Fitting an antibody Fv to a PilZ domain surface

How does an antibody grip a row of β-strands where charged and greasy side chains lie side by side? This site, on a PilZ domain-containing protein from Pseudomonadota, mixes several arginines, a glutamate and a histidine with valine, leucine and isoleucine. Covering nonpolar groups is generally favorable, but taking water away from charged ones has a cost.

Target sequence: MSTPYPNLKPVLVELRLDEVDSRGGAVAEMIASTARPMALSISPELMWYGFVLNDRGITRITPGTRAHCTISFINHDGAKEVFPCGRVAAFGDGSSTKGLIRIIRFD

Starting Fv sequences: VH: EVQLVQSGAEVKKPGSSVKVSCKASGGTFSKDVISWVRQAPGQGLEWMGVIDLLFRTLNYAQKFQGRVTITADESTSTAYMELSSLRSEDTAVYYCARGLGESPDPFYWGQGTLVTVSS VL: NFMLTQPHSVSESPGKTVTISCTRSSGSIRNSLVQWYQQRPGSAPTTVIYEDSKRASGVPDRFSGSIDSSSNSASLTISGLKTEDEADYYCQSFDYNNYATVFGGGTKLTVL

This is the structural model for those sequences.
């Protein structure tokens, strides 16, 4: 029972997917096989970090729900520098936000 | 500097209610996670509930469901815990605790509020 | 949904090393972070270890925390024991599935 992306490093997180995005639009389900969300860092500079759902128990996340799950950043080392353990950041599509991500553990 | 200052000790009769306040200073209250924990004399730490102001989540230990109400007033940076239908076994020191940053794990502890329930 | 089990008491002589265990009953110890609190008689708890192994400000480096996935447990280790270390110690983790704080039962450390 492997993860969807076995070559990517895991990060344990809590995700909250909102029902309404930052522009007032309805948020769609996140489908693990196709979703390409990005976490927003505002320090040291404004930058988006792409990630994938990488959890063998998660195939989708429904708007208005929370997930305690494993993700992987495409740029793991870059994300680790800017998202310390415990950090809460917004995530979205690179222009609007649709939820919050809490970093629990990089590893 | 982060501080949590709780309201003073209270003596209550069985069947009444108590409301303990917990004023936070330092940090950003709207991003806080505030936990309420009690300790009966000679006993361990017993979790009562949590309010996560950033994730907007409120949850109570099942033992207290229906008797406990946890609230927060962001304008005064104060959290409250109200316990109703008090019994003698509710005699305890009641603590609030605040997470480090946005963490739900207790890190900063209030000084405690002794609530004595006696007839 | 899970419990954290600690020994009821431990004792050791001044200058020696003690380890207090904290075993998680279900799910991996790595599913959340582990904290350790010290509580002296008549006082509020204080954080000594957070995020598995980080010392809180002002905590001497003779206090250390670790986790072990194979035993599904965390440990608080205190070396160079001093009489002022005599206290109750609690481990804690957060249950993200039930959104609840889980404390261990506590361990009374006696320094003989």
């Amino acid at each position: 029972m492997s993860t969807p992306y076995p070559n990517l490093k895991p990060v344990l997180v809590e995700l909250r997917l909102d029902e309404v995005d930052s522009r007032g639009g309805a948020v769609a389900e996140m489908i693990a096989s196709t979703a390409r969300p990005m976490a927003l860092s505002i320090s040291p500079e404004l930058m988006w970090y792409g990630f994938v759902l990488n959890d063998r128990g998660i195939t989708r996340i429904t708007p208005g729900t929370r997930a305690h799950c494993t993700i992987s950043f495409i740029n793991h080392d870059g994300a680790k520098e800017v998202f310390p353990c415990g950090r809460v950041a917004a995530f979205g599509d690179g222009s609007s936000t649709k939820g919050l991500i809490r970093i629990i553990r990089f590893d | 500097e982060v501080q949590l200052v709780q309201s003073g000790a209270e003596v209550k009769k069985p069947g009444s209610s108590v409301k303990v306040s917990c004023k936070a200073s330092g940090g950003t209250f709207s991003k806080d996670v505030i936990s309420w924990v009690r300790q009966a004399p000679g006993q361990g730490l017993e979790w009562m509930g949590v309010i996560d102001l950033l994730f907007r989540t409120l949850n109570y230990a099942q033992k207290f469901q229906g008797r406990v109400t946890i609230t927060a007033d962001e304008s005064t940076s104060t959290a409250y815990m109200e316990l109703s239908s008090l019994r003698s076994e509710d005699t305890a020191v009641y603590y609030c605790a605040r997470g480090l940053g946005e963490s739900p794990d207790p890190f900063y502890w209030g000084q405690g509020t002794l609530v004595t329930v006696s007839s | 949904n899970f419990m954290l089990t600690q020994p009821h008491s431990v004792s050791e002589s001044p200058g020696k090393t003690v380890t207090i265990s904290c075993t998680r009953s279900s799910g991996s110890i790595r599913n959340s972070l582990v904290q350790w609190y010290q509580q002296r008689p008549g006082s509020a708890p204080t954080t000594v270890i957070y995020e598995d192994s980080k010392r809180a400000s002002g905590v001497p480096d003779r206090f250390s925390g670790s986790i072990d996935s194979s035993s599904n447990s965390a440990s608080l280790t205190i070396s160079g024991l001093k009489t002022e270390d005599e206290a109750d110690y609690y481990c804690q983790s957060f249950d993200y599935n039930n959104y609840a704080t889980v404390f261990g039962g506590g361990t009374k450390l006696t320094v003989l």

Binder residues are marked HC (heavy chain) or LC (light chain) and numbered sequentially along each chain; unmarked residues belong to the target. Each mutant is compared with the parent sequence, the best design up to that point. The structures and labelled answers reflect how a computational model sees the interface, and none is a laboratory measurement.

What does LC Asn97Leu do in CDR-L3?

Prediction: It is expected to reduce affinity greatly. The asparagine only grazes target His68, yet the mutant cannot be placed reliably on the target. So slight a contact does not explain the loss. The parent sequence stays.

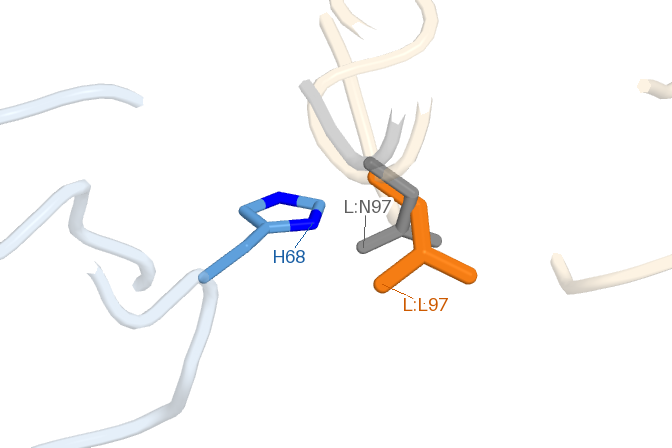
LC Asn97Leu near target His68, with the old side chain gray, the new one orange and the target blue. Throughout, dashed lines are the polar contacts of just the one model drawn; some don't hold up in repeat predictions, and the text doesn't count them.

How does LC Ser32Thr fare in CDR-L1?

Prediction: A large reduction in affinity is expected, so serine remains. In the parent, this residue forms a backbone hydrogen bond with target Arg105. Threonine's extra methyl group may crowd that approach, although the mutant gives no dependable structure to check.

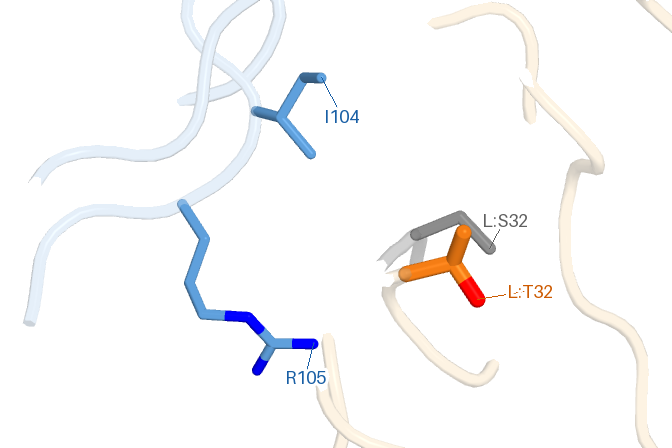
LC Ser32Thr beside target Ile104 and Arg105.

What happens with HC Pro104Val/LC Asn31Leu, in CDR-H3 and CDR-L1?

Prediction: The pair is expected to enhance affinity, and both mutations are carried forward. Valine rests against target Arg102, as proline does. Leucine keeps the backbone hydrogen bond to His68 and adds packing against that residue. Elsewhere, LC Tyr99 gains a hydrogen bond to Glu14, while HC Phe55 loses touch with Arg66. Nonpolar cover for the histidine may help, but neither mutation can be credited alone.

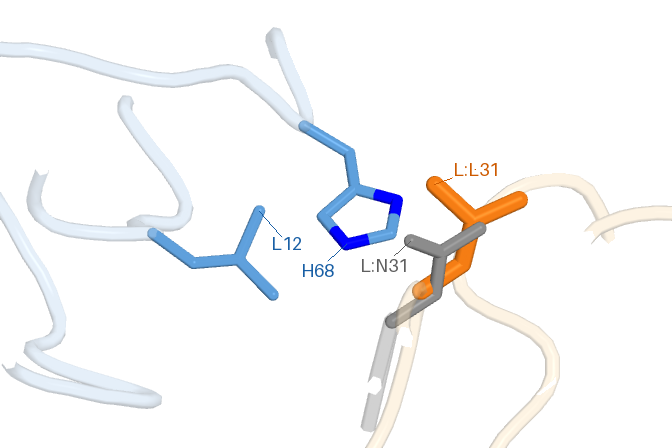
LC Asn31Leu with target Leu12 and His68.

What follows when LC Arg30Val removes a charge from CDR-L1?

Prediction: Affinity is expected to stay about the same, and arginine is retained. The backbone hydrogen bond to target Arg105 survives. Valine gives up packing on Arg105 and a salt bridge to Asp107, but also removes a positive charge beside Arg105, so the effects may cancel.

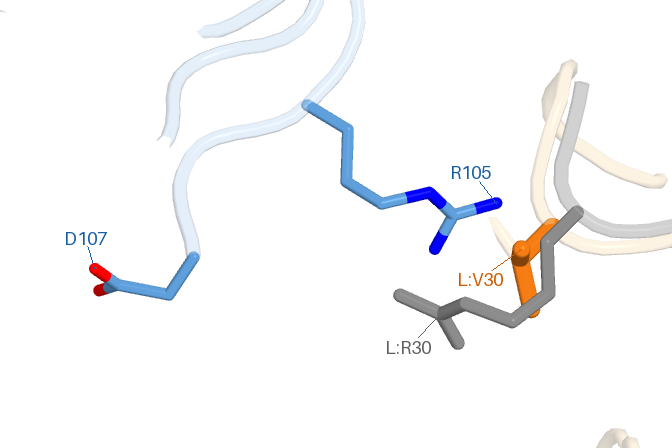
LC Arg30Val with target Arg105 and Asp107.

How does the interface respond to HC Phe55Met/LC Tyr96His?

Prediction: This mutant is expected to reduce affinity sharply and is set aside. In CDR-H2, HC Phe55 lies against target Val88, Leu100, Glu14, Arg16 and Arg102, with a backbone hydrogen bond to Arg16. In CDR-L3, LC Tyr96 covers Glu14, His68 and Ile104. With both replaced, no convincing complex emerges. Lost aromatic packing is a plausible cause, but the two effects cannot be separated.

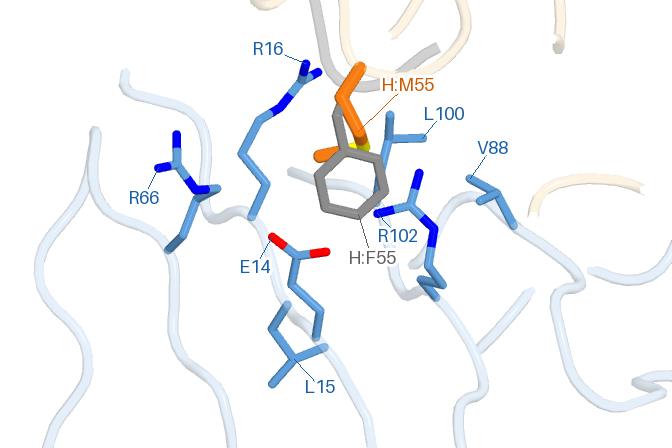
HC Phe55Met overlaid on the parent's pose, among target Glu14, Arg16, Val88, Leu100 and Arg102.

What about adding a hydroxyl with HC Phe55Tyr?

Prediction: Much weaker binding is expected, and phenylalanine stays. The mutant's placement is uncertain. The parent's ring sits against nonpolar Val88 and Leu100, where a hydroxyl may lack room or a hydrogen-bonding partner.

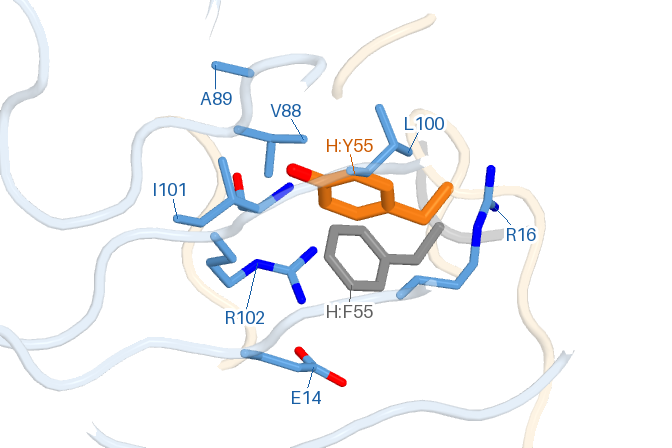
HC Phe55Tyr overlaid on the parent's pose, near target Arg16, Val88, Leu100 and Arg102.

What comes of HC Phe55Met/Val104Lys?

Prediction: The combination is expected to reduce affinity and is not kept. Methionine preserves the backbone bond to target Arg16 and contact with Val88 and Leu100, but loses the ring's packing against Glu14, Arg16 and Arg102. Lysine forms a salt bridge with Glu14, yet replaces valine's packing on Arg102 with a nearby like charge. The new ion pair apparently cannot repay the combined costs.

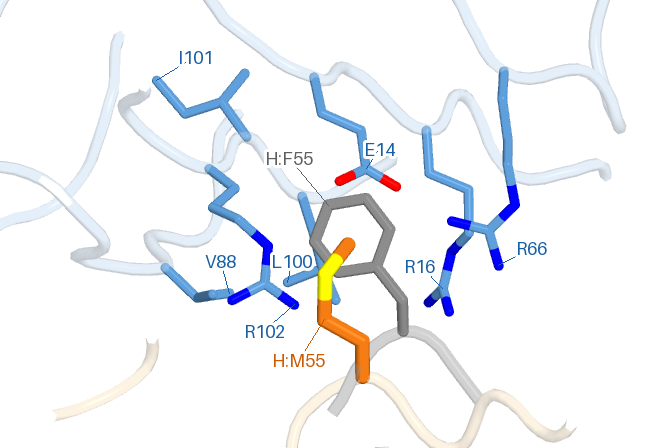
HC Phe55Met among target Glu14, Arg16, Val88, Leu100 and Arg102.

How does HC Thr57Val, in CDR-H2, compare with the parent sequence?

Prediction: It is expected to enhance affinity and becomes the new parent. Threonine only brushes target Arg66 in the current parent, whereas valine settles against it. Swapping a hydroxyl for a methyl keeps the shape and probably suits the hydrocarbon portion of arginine, which offers packing surface despite the charged tip.

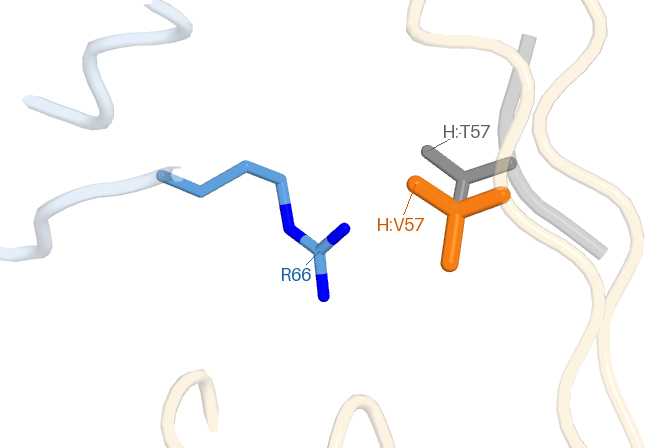
HC Thr57Val beside target Arg66.

What is the effect of LC Tyr99Lys in CDR-L3?

Prediction: Affinity is expected to fall steeply, so tyrosine remains. It hydrogen-bonds to target Glu14 and Arg102 and leans on Glu14 and Arg66. The mutant docks differently, with lysine touching Ile42 and bonding to its backbone. A flexible cation seems a poor substitute for a polar ring among arginines.

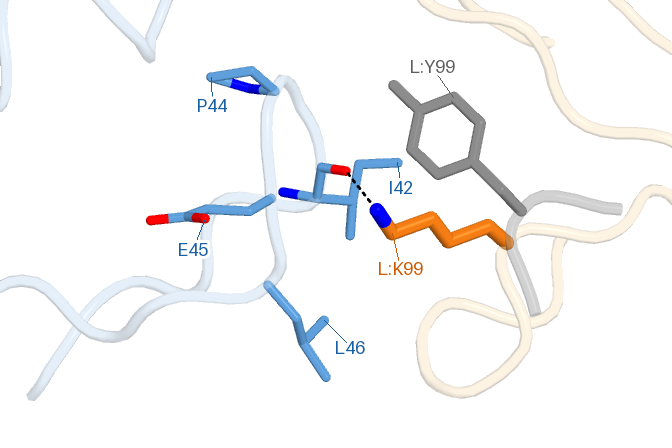
LC Tyr99Lys with the parent overlaid on the mutant's pose, near target Ile42, Pro44, Glu45 and Leu46.

Where does HC Phe55Tyr/LC Arg30Glu lead?

Prediction: Together they are expected to reduce affinity greatly, and neither is kept. Glutamate could in principle attract target Arg105, which LC Arg30 contacts despite their like charges, but no reliable arrangement is found. HC Phe55Tyr alone is similarly damaging in an earlier parent, so this says little about the glutamate.

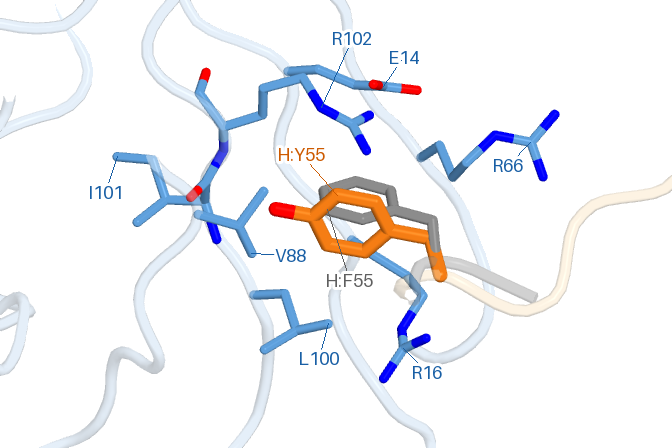
HC Phe55Tyr overlaid on the parent's pose, with target Arg16, Arg66, Val88, Leu100 and Arg102.

What does HC Leu54Tyr do in CDR-H2?

Prediction: A large loss of affinity is expected, leaving the parent sequence unchanged. Leucine touches target Val88 and Leu100 and makes a backbone hydrogen bond to Arg16. With tyrosine, the binder shifts and this position has no lasting contact, suggesting that the ring does not fit.

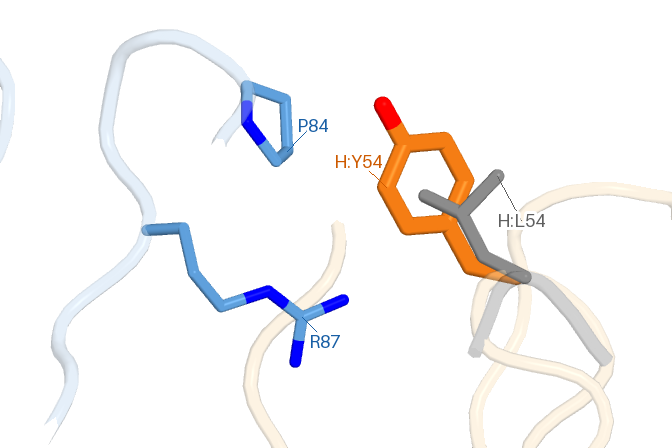
HC Leu54Tyr with the parent overlaid on the mutant's pose, near target Pro84 and Arg87.

What does HC Leu54Ile do at the same position?

Prediction: This mutation is expected to enhance affinity and joins the parent sequence. Isoleucine retains only the contact with target Val88, while HC Glu102 gains a hydrogen bond to the Val88 backbone and HC Arg56 no longer sits near the like charge of Arg16. The benefit may therefore come from adjustments around the mutation.

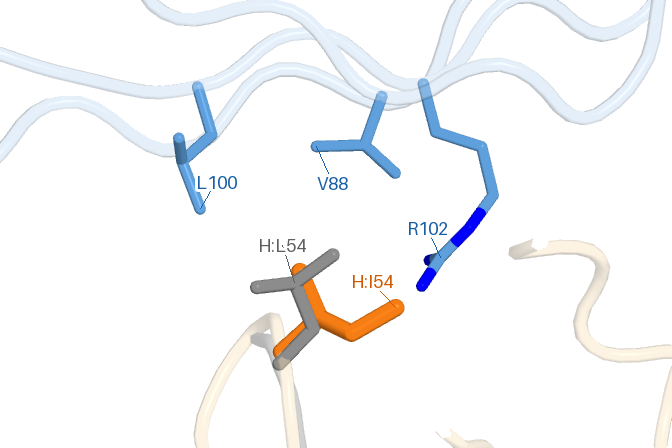
HC Leu54Ile with target Val88, Leu100 and Arg102.

How does HC Phe55Tyr behave next to HC Ile54?

Prediction: It is again expected to reduce affinity severely and is dropped. Phenylalanine now also touches target Ile101, while the tyrosine mutant has no trustworthy binding mode. The new neighbor does not appear to make the hydroxyl acceptable.

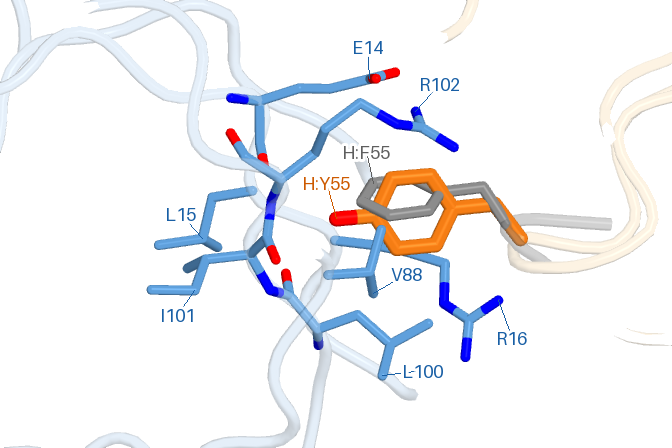
HC Phe55Tyr overlaid on the parent's pose, near target Arg16, Val88, Leu100 and Ile101.

What results from HC Phe55Trp?

Prediction: Far lower affinity is expected, so phenylalanine is retained. Tryptophan keeps the old ring's contacts and adds target Leu15 and Arg66, and HC Asp52 is no longer close to the like charge of Glu14. However, HC Val57 loses its packing on Arg66, and LC Tyr99 its hydrogen bond to Glu14. The larger ring may gain contacts at its neighbors' expense.

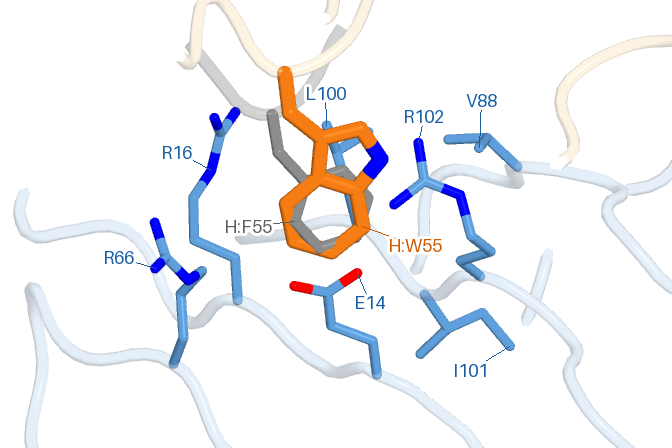
HC Phe55Trp among target Glu14, Arg16, Arg66, Val88 and Leu100.

How does HC Lys31Asn fare in CDR-H1?

Prediction: Affinity is expected to be essentially unchanged, and lysine stays. Neither residue makes steady contact with the target. LC Arg30 gains a hydrogen bond to the Asp107 backbone, without evident benefit.

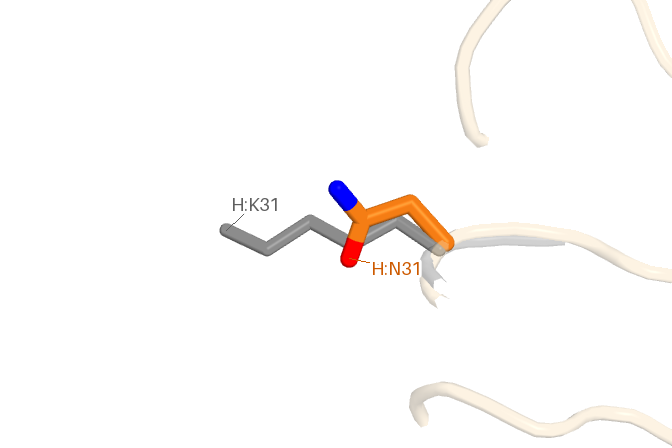
HC Lys31Asn, with no target residue close enough to draw.

The best design overall carries HC Leu54Ile/Thr57Val/Pro104Val and LC Asn31Leu. Its interface is modelled with confidence, and it is predicted to bind far more strongly than the starting Fv.

Its sequences are: VH: EVQLVQSGAEVKKPGSSVKVSCKASGGTFSKDVISWVRQAPGQGLEWMGVIDLIFRVLNYAQKFQGRVTITADESTSTAYMELSSLRSEDTAVYYCARGLGESVDPFYWGQGTLVTVSS VL: NFMLTQPHSVSESPGKTVTISCTRSSGSIRLSLVQWYQQRPGSAPTTVIYEDSKRASGVPDRFSGSIDSSSNSASLTISGLKTEDEADYYCQSFDYNNYATVFGGGTKLTVL

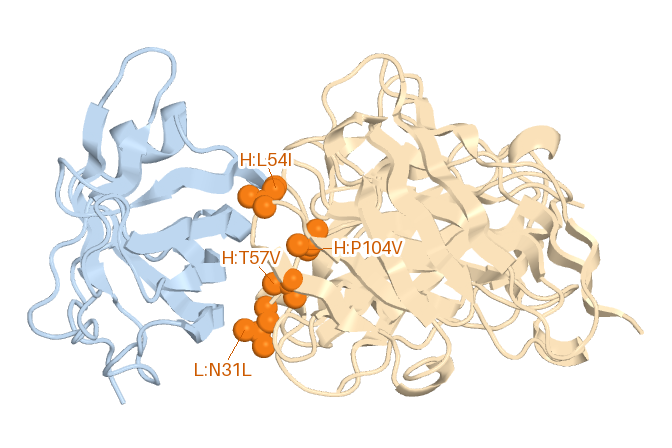
The final complex, with the target pale blue, the binder pale orange and side chains that differ from the start as orange spheres.

For this target, the predictions favor phenylalanine at HC 55, spanning Val88, Leu100 and the charged residues around them. They also favor compact, branched nonpolar side chains nearby: HC Ile54 against Val88 and HC Val57 against Arg66. HC Val104 on Arg102 and LC Leu31 on His68 are supported as a pair.

Around that packing, the modelled interface uses LC Tyr99 to hydrogen-bond with Glu14 and Arg102, and LC Tyr96 to cover His68 and Ile104. LC positions 30 to 32 make backbone hydrogen bonds with His68 and Arg105. Acidic HC Asp52, HC Glu102 and LC Asp52 pair with Arg102, Arg87 and Arg105 respectively, although no mutant tests them.

The predictions tolerate valine at LC 30 and asparagine at HC 31. They argue against tyrosine or tryptophan at HC 55, tyrosine at HC 54, lysine at LC 99, threonine at LC 32 and leucine at LC 97, and both combinations containing HC Met55 also fare worse. Overall, they favor side chains that fit without disturbing their neighbors over added bulk or positive charge.